# Side-chain swaps in a nanobody against an Arthrobacter cyclase

The target is a cyclase from Arthrobacter sp. Soil736.

Target sequence, possibly a single domain: MFTLQVSYPVRDYAAWKQAFDSDPAGRAASGARSTRVYRDADDENDVAVHLDFDTKDAAAAFLERLRANVWDNPDIMEPLMAAPPTARILEQVASENPVSG

Starting nanobody, numbered sequentially along the chain: DVQLQASGGGSVQAGGSLRLSCVASQNLTRFFLLGWYRQVPGSQRERVALILISIIVLAGSVEGRFTISRDNAKNSIYLQMNNLKPEDSAVYYCRAFQQESYWGQGTQVTVSS

A model of the two together, with the target as the first chain:
């Protein structure tokens, strides 16, 4: 399993979240198995998004589409971002599940 | 397929007003970004006014003079242009974006001194 991790330094979380939910990059059709949205516990404008994919190629293809259709469009990014987003693709090599209680 | 039909351009003296309209062939609520751009000969198309979901963004040169709005029942986007200046003369294009861009054919605005 591969995870695309994205860091979004946003100007305003509520505005960013509305734009994210409209799915301008086509996340729903990307093949992502799950999407998780986080924000820093002390700075709600320090946002992270994690998307899980079955393959590295699927994660990379979505990242390229995200760059081409959204991140490379200043009309979208300038009003939403305080700084450029960053991304990396991680391979899961181990996992551990605590006993539920 | 999405089609956009722009209208409302014309000639006006400086200080005047015009209202541009853009009618879409589909419901506007499907689009992430709606807006107006303009282009003078020899320059790239530049942003004028956008509706990005709930955010309105205006170019600095038109703040206080131009207003963008939408009427979802009429599938229409509007640009109200007040206190027009000669530097506002351009072809104005409407745009709708969701994963790809759709552009209107343009409407000419000419402001004389």
């Amino acid at each position: 399993m591969f995870t695309l991790q994205v860091s979004y330094p946003v100007r305003d979380y509520a505005a960013w979240k509305q734009a994210f939910d409209s799915d301008p990059a086509g996340r729903a059709a990307s093949g992502a198995r799950s999407t998780r949205v986080y924000r820093d516990a002390d700075d709600e404008n320090d946002v992270a998004v994690h998307l899980d994919f079955d393959t590295k190629d699927a994660a990379a293809a979505f990242l390229e589409r995200l760059r081409a259709n959204v991140w490379d469009n200043p009309d979208i990014m300038e009003p939403l971002m305080a700084a450029p987003p960053t991304a990396r693709i991680l391979e899961q090599v181990a996992s551990e599940n605590p006993v539920s209680g | 397929d999405v089609q956009l039909q722009a209208s409302g351009g014309g000639s006006v003296q400086a200080g005047g007003s015009l209202r541009l309209s853009c009618v879409a062939s589909q419901n506007l609520t499907r689009f992430f970004l709606l807006g107006w751009y303009r282009q003078v000969p020899g320059s790239q198309r530049e942003r004028v006014a956008l509706i990005l979901i709930s955010i309105i963004v205006l170019a600095g040169s038109v703040e206080g003079r131009f207003t963008i709005s939408r009427d979802n029942a009429k599938n229409s986007i509007y640009l109200q242009m007040n206190n027009l200046k000669p530097e506002d003369s351009a072809v104005y294009y409407c745009r709708a974006f969701q994963q790809e861009s759709y552009w209107g054919q343009g409407t000419q605005v000419t402001v004389s001194s």

None of these binders has been made or assayed, so all structures and binding effects are predictions.

1. Ser54Glu is likely a wash for predicted binding. In the binder's CDR2 loop, Ser54 hydrogen-bonds to Gln18 on a target helix. Glutamate keeps that bond and adds packing against the same residue, while binder Gln99 gains contacts with target Asp23 and Pro24. The extra contacts bring no clear advantage, and the starting design remains the incumbent, the best design so far.

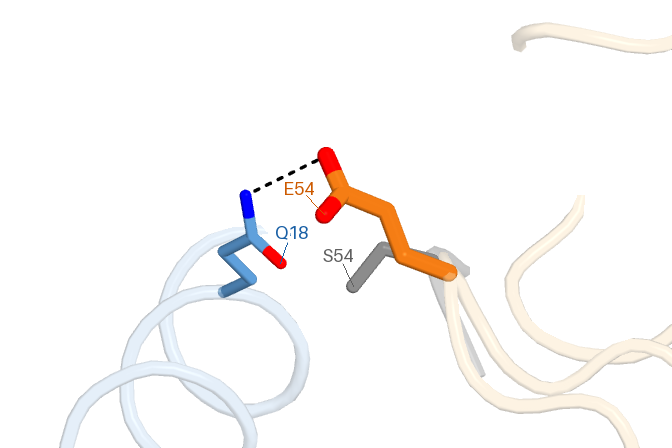
Ser54Glu beside target Gln18, with the old side chain in gray, the new one in orange and the target in blue. Only one of the repeated predictions is pictured each time, with dashes for its possible hydrogen bonds; the discussion ignores those that don't recur across predictions.

2. With Leu52Tyr, the binder is predicted to hold the target less avidly. Leu52, also in CDR2, rests against a hydrophobic helical patch formed by target Ile76, Pro79 and Leu80. The mutant cannot be placed reliably on the target, so its contacts are unknown. A large ring with a polar hydroxyl plausibly fits this patch poorly, and leucine stays.

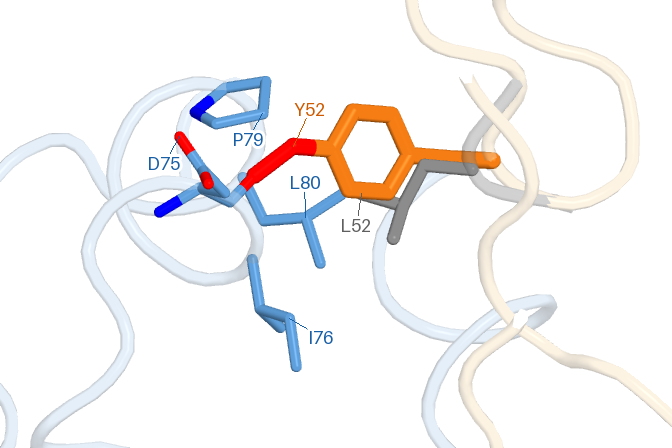
Leu52Tyr with target Asp75, Ile76, Pro79 and Leu80.

3. In the modelled complex, Leu52Phe is an affinity-reducing change. Leucine's packing against target Ile76, Pro79 and Leu80 again gives way to an uncertain binding arrangement, and the swap is dropped. Phenylalanine has no hydroxyl, so polarity alone cannot account for both aromatic mutants. The bulk or flat shape of the ring is the likelier difficulty.

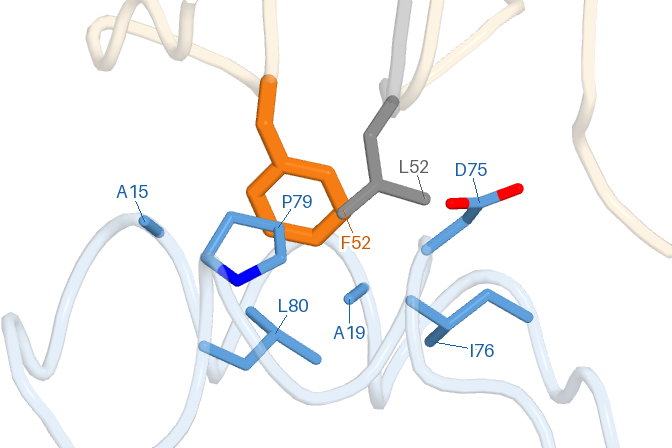
Leu52Phe with target Ala15, Ala19, Asp75, Ile76, Pro79 and Leu80.

4. With Leu50Phe + Leu52Val + Ile55Leu in place, the binder is expected to underperform the incumbent. Within CDR2, Phe50 retains the contact with target Asp75, and Leu55 keeps target Ala15 while also reaching Pro79. Val52, however, loses leucine's packing and only grazes target Asp75, Pro79 and Leu80. An underfilled patch is a reasonable suspect, although the three swaps cannot be judged separately. None is kept.

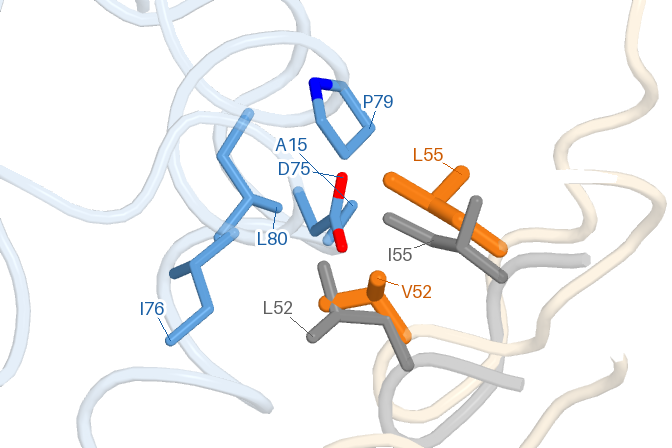
Leu52Val and Ile55Leu with target Ala15, Asp75, Ile76, Pro79 and Leu80.

5. Leu50Ile probably makes little difference to computed affinity. Binder Leu50 lies against target Asp75, whereas isoleucine, which branches closer to the backbone, hardly reaches it. Close packing at this spot seems to contribute little, and the incumbent stands.

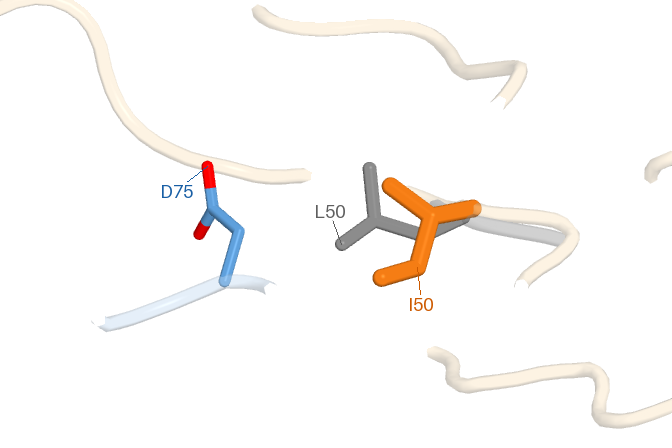
Leu50Ile beside target Asp75.

6. With Leu33Lys, the binder is predicted to bind far less avidly. Leu33 in CDR1 only brushes target Asp75 and Ile76, yet the lysine mutant yields no dependable complex and is discarded. So light a contact does not explain so large a loss. Leucine may support the binder's own loop structure, or lysine may have to bury its charge without pairing with the nearby aspartate.

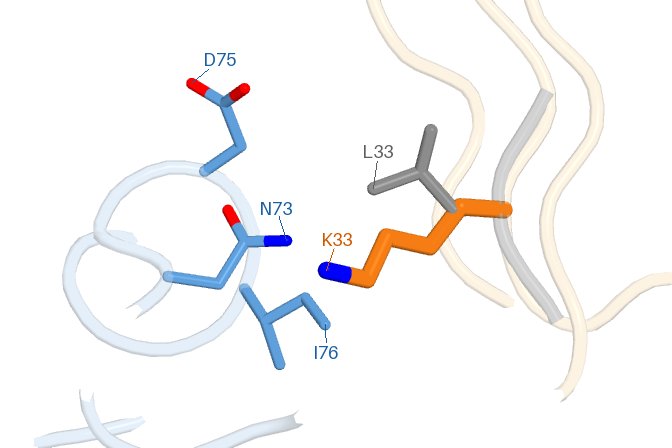
Leu33Lys, superimposed on the earlier design's pose, with target Asn73, Asp75 and Ile76.

7. Ser54Asn is modelled as an affinity-neutral change. The asparagine amide hydrogen-bonds to target Gln18, as the serine hydroxyl does. Glutamine can both donate and accept hydrogen bonds, which may be why it accommodates several polar partners. The binder keeps Ser54.

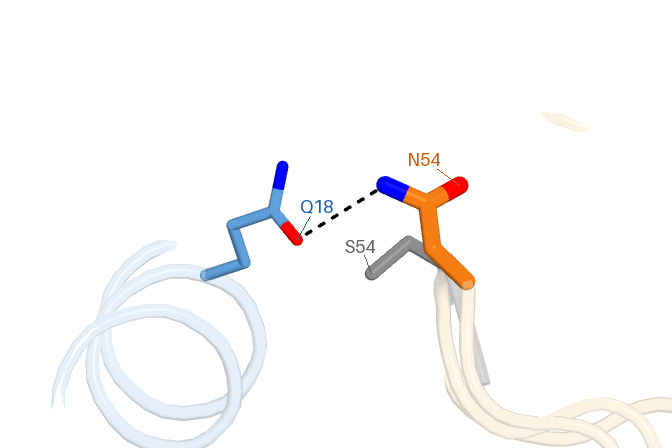
Ser54Asn beside target Gln18.

8. With Ile53Val in place, the binder appears to match the incumbent in predicted affinity. Ile53 in CDR2 leans on target Gln18 and Ser22, while valine, one carbon smaller, meets Gln18 and Ala19 on the same helix. One modest contact seems to replace another, and the swap is not adopted here.

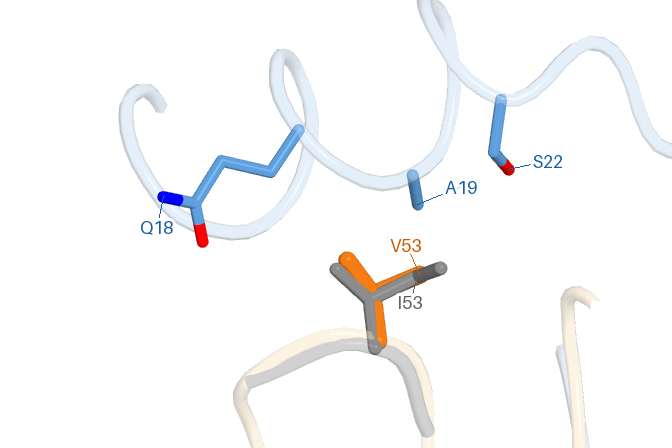
Ile53Val with target Gln18, Ala19 and Ser22.

9. Leu50Tyr + Val57His + Arg95Asn is likely a severe setback for predicted binding. In the incumbent, Leu50 touches target Asp75, Val57 in CDR2 touches target Pro79, and Arg95 in CDR3 forms a salt bridge to that same aspartate. The mutant has no trustworthy placement and is set aside. Two new rings could crowd the target helix just as a charge pair is lost, but no single swap can be blamed.

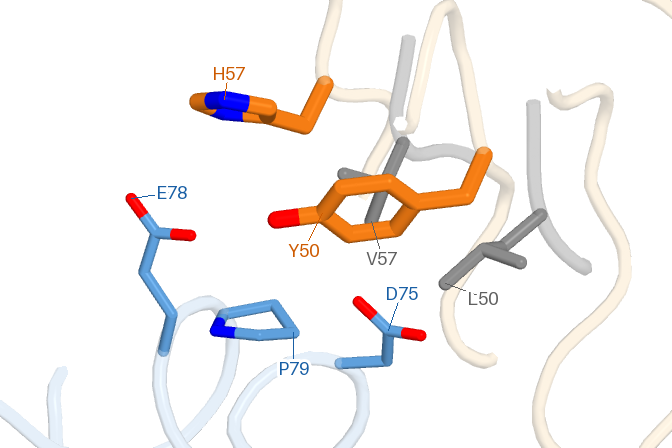
Leu50Tyr and Val57His with target Asp75, Glu78 and Pro79.

10. With Arg95Phe, the modelled binder may well hold the target much as before. The salt bridge to target Asp75 disappears, and phenylalanine finds no lasting contact. Meanwhile, binder Gln99 gains hydrogen bonds to the backbone of target Asp23 and Pro24 and packs against the proline. These gains may offset the loss, or the bridge may be dispensable because the binder's framework residues Tyr37 and Arg47 also engage Asp75. Arginine stays.

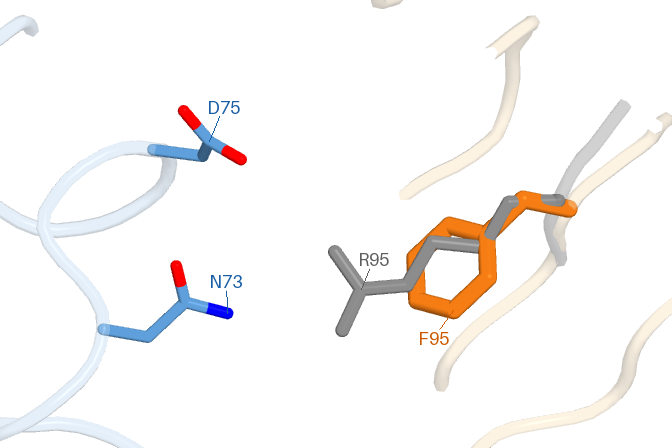
Arg95Phe with target Asn73 and Asp75.

11. In the computed complex, Ile53Ser is an affinity-neutral change. Serine gives up isoleucine's contacts with target Gln18 and Ser22 and sits against Ala19. Since isoleucine, valine and serine fare alike, binder position 53 apparently has no need of a large hydrophobic group. The incumbent is unchanged.

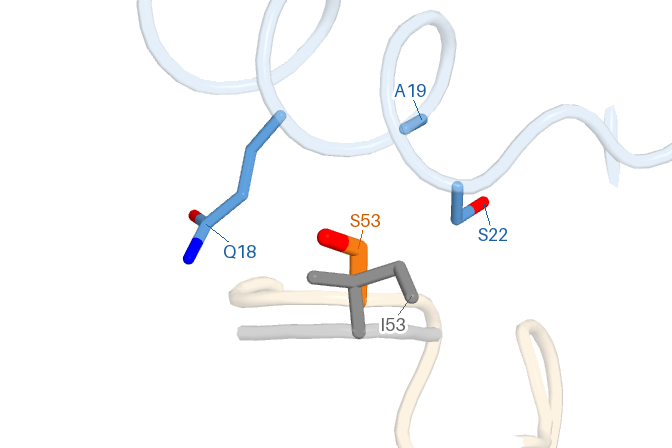
Ile53Ser with target Gln18, Ala19 and Ser22.

12. With Gln98Ile in place, the binder is expected to run level with the incumbent. Gln98 in CDR3 hydrogen-bonds to the backbone of target Ser22 and Asp23. The isoleucine side chain cannot do so and merely skims those residues and Pro24. Binder Gln99 picks up a bond to the Asp23 backbone, perhaps compensating. The swap is not kept.

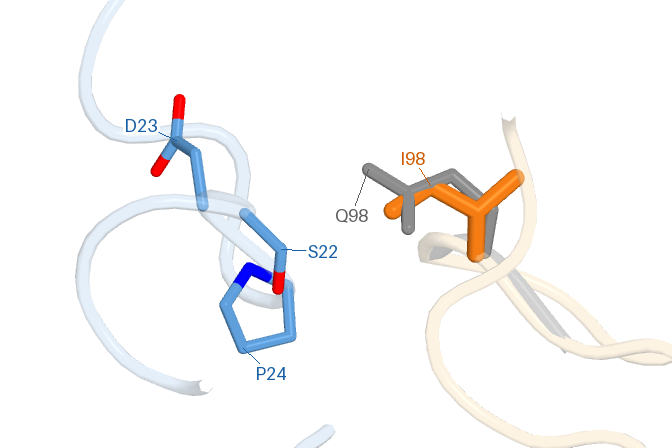
Gln98Ile with target Ser22, Asp23 and Pro24.

13. Phe32Val is likely an improvement in predicted binding. Phe32 in CDR1 spans target Ala19, Pro24 and Ile76, whereas the smaller valine nestles against Ala19 and Ser22. Binder Ile55 now reaches target Pro79, and binder Gln99 gains both packing and a backbone-to-backbone hydrogen bond with target Pro24. Removing the ring may let the neighboring loops settle closer, although similar Gln99 contacts bring no net gain in mutant 10. This mutant becomes the incumbent.

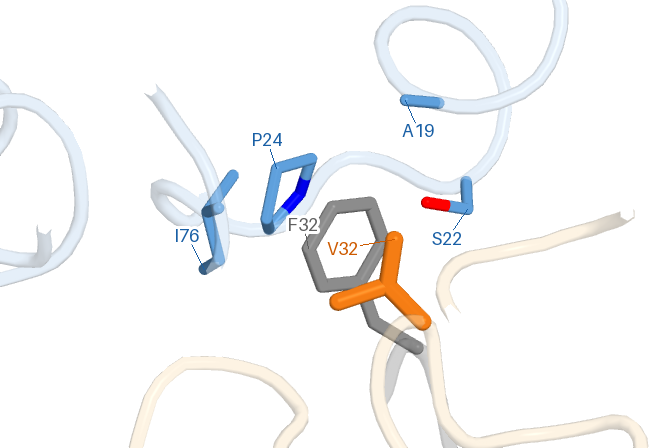
Phe32Val with target Ala19, Ser22, Pro24 and Ile76.

14. With Gln98Asn, the binder is predicted to grip the target more avidly. The shorter amide keeps the hydrogen bond to the backbone of target Ser22 but loses the one to Asp23, so the contacts alone do not explain the gain. One possibility is that asparagine has less flexibility to surrender on binding. Asn98 is carried forward with Val32.

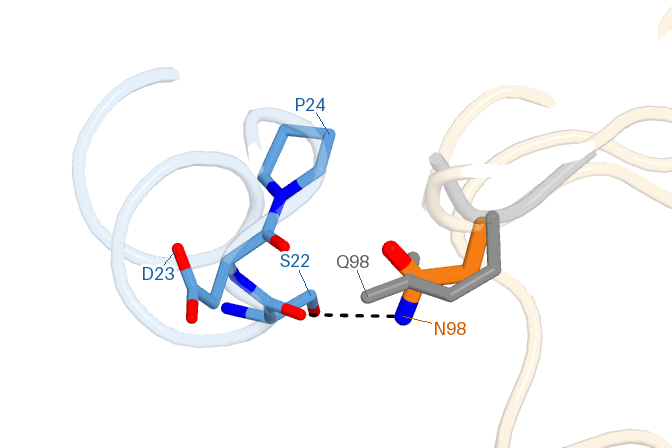
Gln98Asn with target Ser22, Asp23 and Pro24.

15. Phe97Ser is computed to be an affinity-reducing change. In the incumbent, Phe97 of CDR3 lies against target Asn69 and Ile76. Serine makes no persistent contact, and the backbone hydrogen bond from binder Gln99 to target Asn69 also goes. The ring probably covers hydrophobic surface while steadying its own loop, and it is retained.

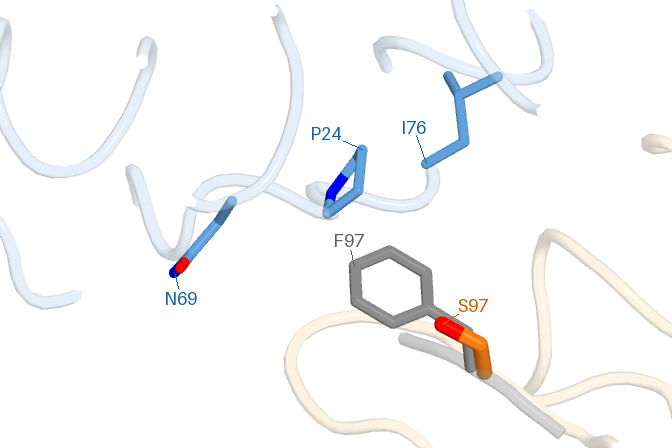
Phe97Ser with target Pro24, Asn69 and Ile76.

16. With Phe97Ala in place, the binder appears to fall short of the incumbent's predicted affinity. Alanine likewise loses the packing against target Asn69 and Ile76, and binder Gln99 again loses its bond to Asn69. Small polar and small nonpolar replacements both do worse, which points to missing bulk as the common cause. Phe97 stays.

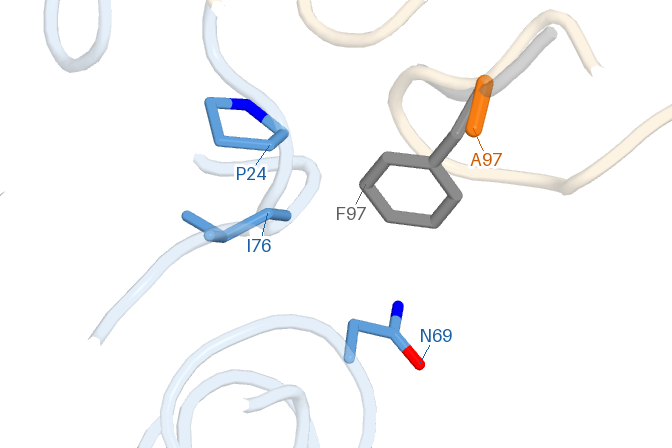
Phe97Ala with target Pro24, Asn69 and Ile76.

17. Ser54Thr is predicted to be a wash. In the current incumbent, Ser54 makes only glancing contact with target Gln18, and threonine does the same. Its extra methyl group seems neither to help nor to obstruct, in keeping with the other swaps at this position. Serine remains.

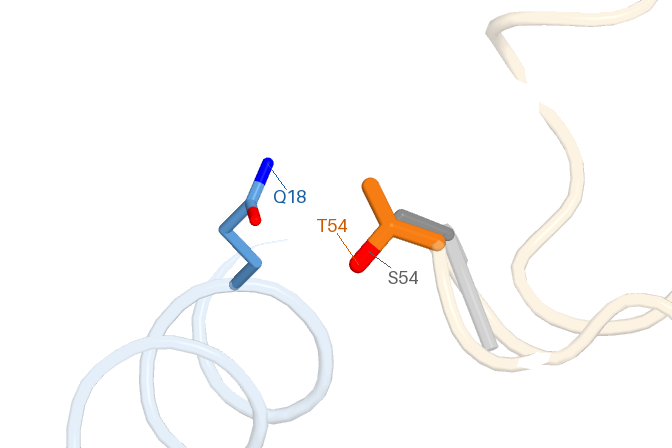
Ser54Thr beside target Gln18.

18. With Ile53Val + Glu100Gly + Ser101Asp, the modelled binder may well bind more avidly. Val53 touches target Gln18 and Ala19, as isoleucine does in the incumbent, and CDR3 positions 100 and 101 have no sustained target contact before or after. Binder Ser54 regains its hydrogen bond to target Gln18, while binder Gln99 loses its backbone bond to target Asn69. This exchange does not obviously explain the gain. Ile53Val alone is neutral in mutant 8, which suggests an indirect effect of the CDR3 swaps, but that comparison uses a different background. All three pass together into the new incumbent.

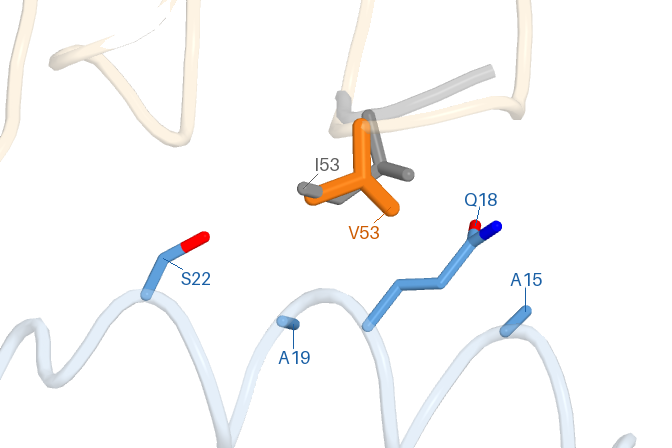
Ile53Val with target Ala15, Gln18, Ala19 and Ser22.

19. In the predicted complex, Phe97Glu + Asn98Leu + Gln99Ser reduces affinity sharply. Glu97 trades the ring's packing for a hydrogen bond to target Asn73, and Leu98 trades the bond to target Ser22 for packing against Pro24 and Ile76. Ser99 loses glutamine's hold on target Asp23, Pro24 and Gly26. Elsewhere, binder Val32 moves from target Ala19 and Ser22 to Pro24, binder Leu33 meets target Asp75, and binder Ile55 leaves target Pro79. Rearranging the polar and hydrophobic groups of CDR3 seems to shift the wider interface, though each swap's share is unknown. None is kept.

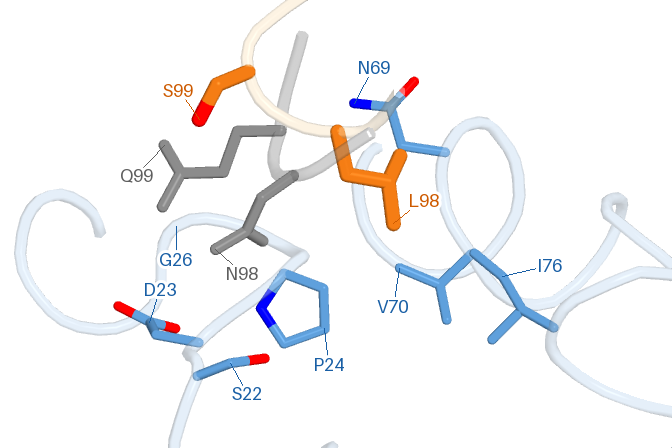
Asn98Leu and Gln99Ser with target Ser22, Asp23, Pro24, Gly26, Asn69, Val70 and Ile76.

The best design overall is mutant 18, which carries Phe32Val + Ile53Val + Gln98Asn + Glu100Gly + Ser101Asp. Its interface is modelled with confidence, and it is predicted to bind far better than the starting nanobody.

Final sequence: DVQLQASGGGSVQAGGSLRLSCVASQNLTRFVLLGWYRQVPGSQRERVALILVSIIVLAGSVEGRFTISRDNAKNSIYLQMNNLKPEDSAVYYCRAFNQGDYWGQGTQVTVSS

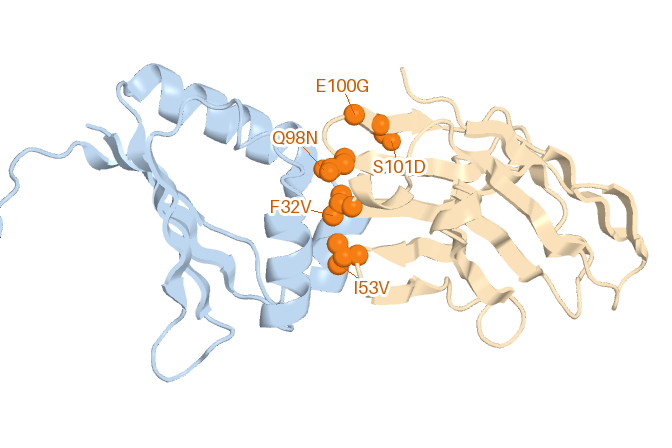
The final complex, with the target in pale blue, the binder in pale orange and the side chains that differ from the start as orange spheres.

Against this target, the predictions favor closely fitted hydrophobic side chains over target Ile76, Pro79 and Leu80. On the binder, that means leucine at 52 and a bulky group such as phenylalanine at 97, accompanied by Ile55 and Val57. Around target Ala19 to Gly26, they favor a compact valine at binder position 32 and a short amide at 98, with Gln99 bonding to the target's loop backbone. Binder Tyr37 and Arg47 supply polar partners for the acidic patch of target Asp75 and Glu78, although neither is varied here.

Binder positions 53 and 54 tolerate several side chains, and the Arg95 salt bridge appears replaceable. Gly100 and Asp101 are supported only as a set with Val53. The predictions argue against aromatic rings at 52, lysine at 33 and small residues at 97, and against the combined swaps tried at 50, 52 and 55, at 50, 57 and 95, and across 97 to 99.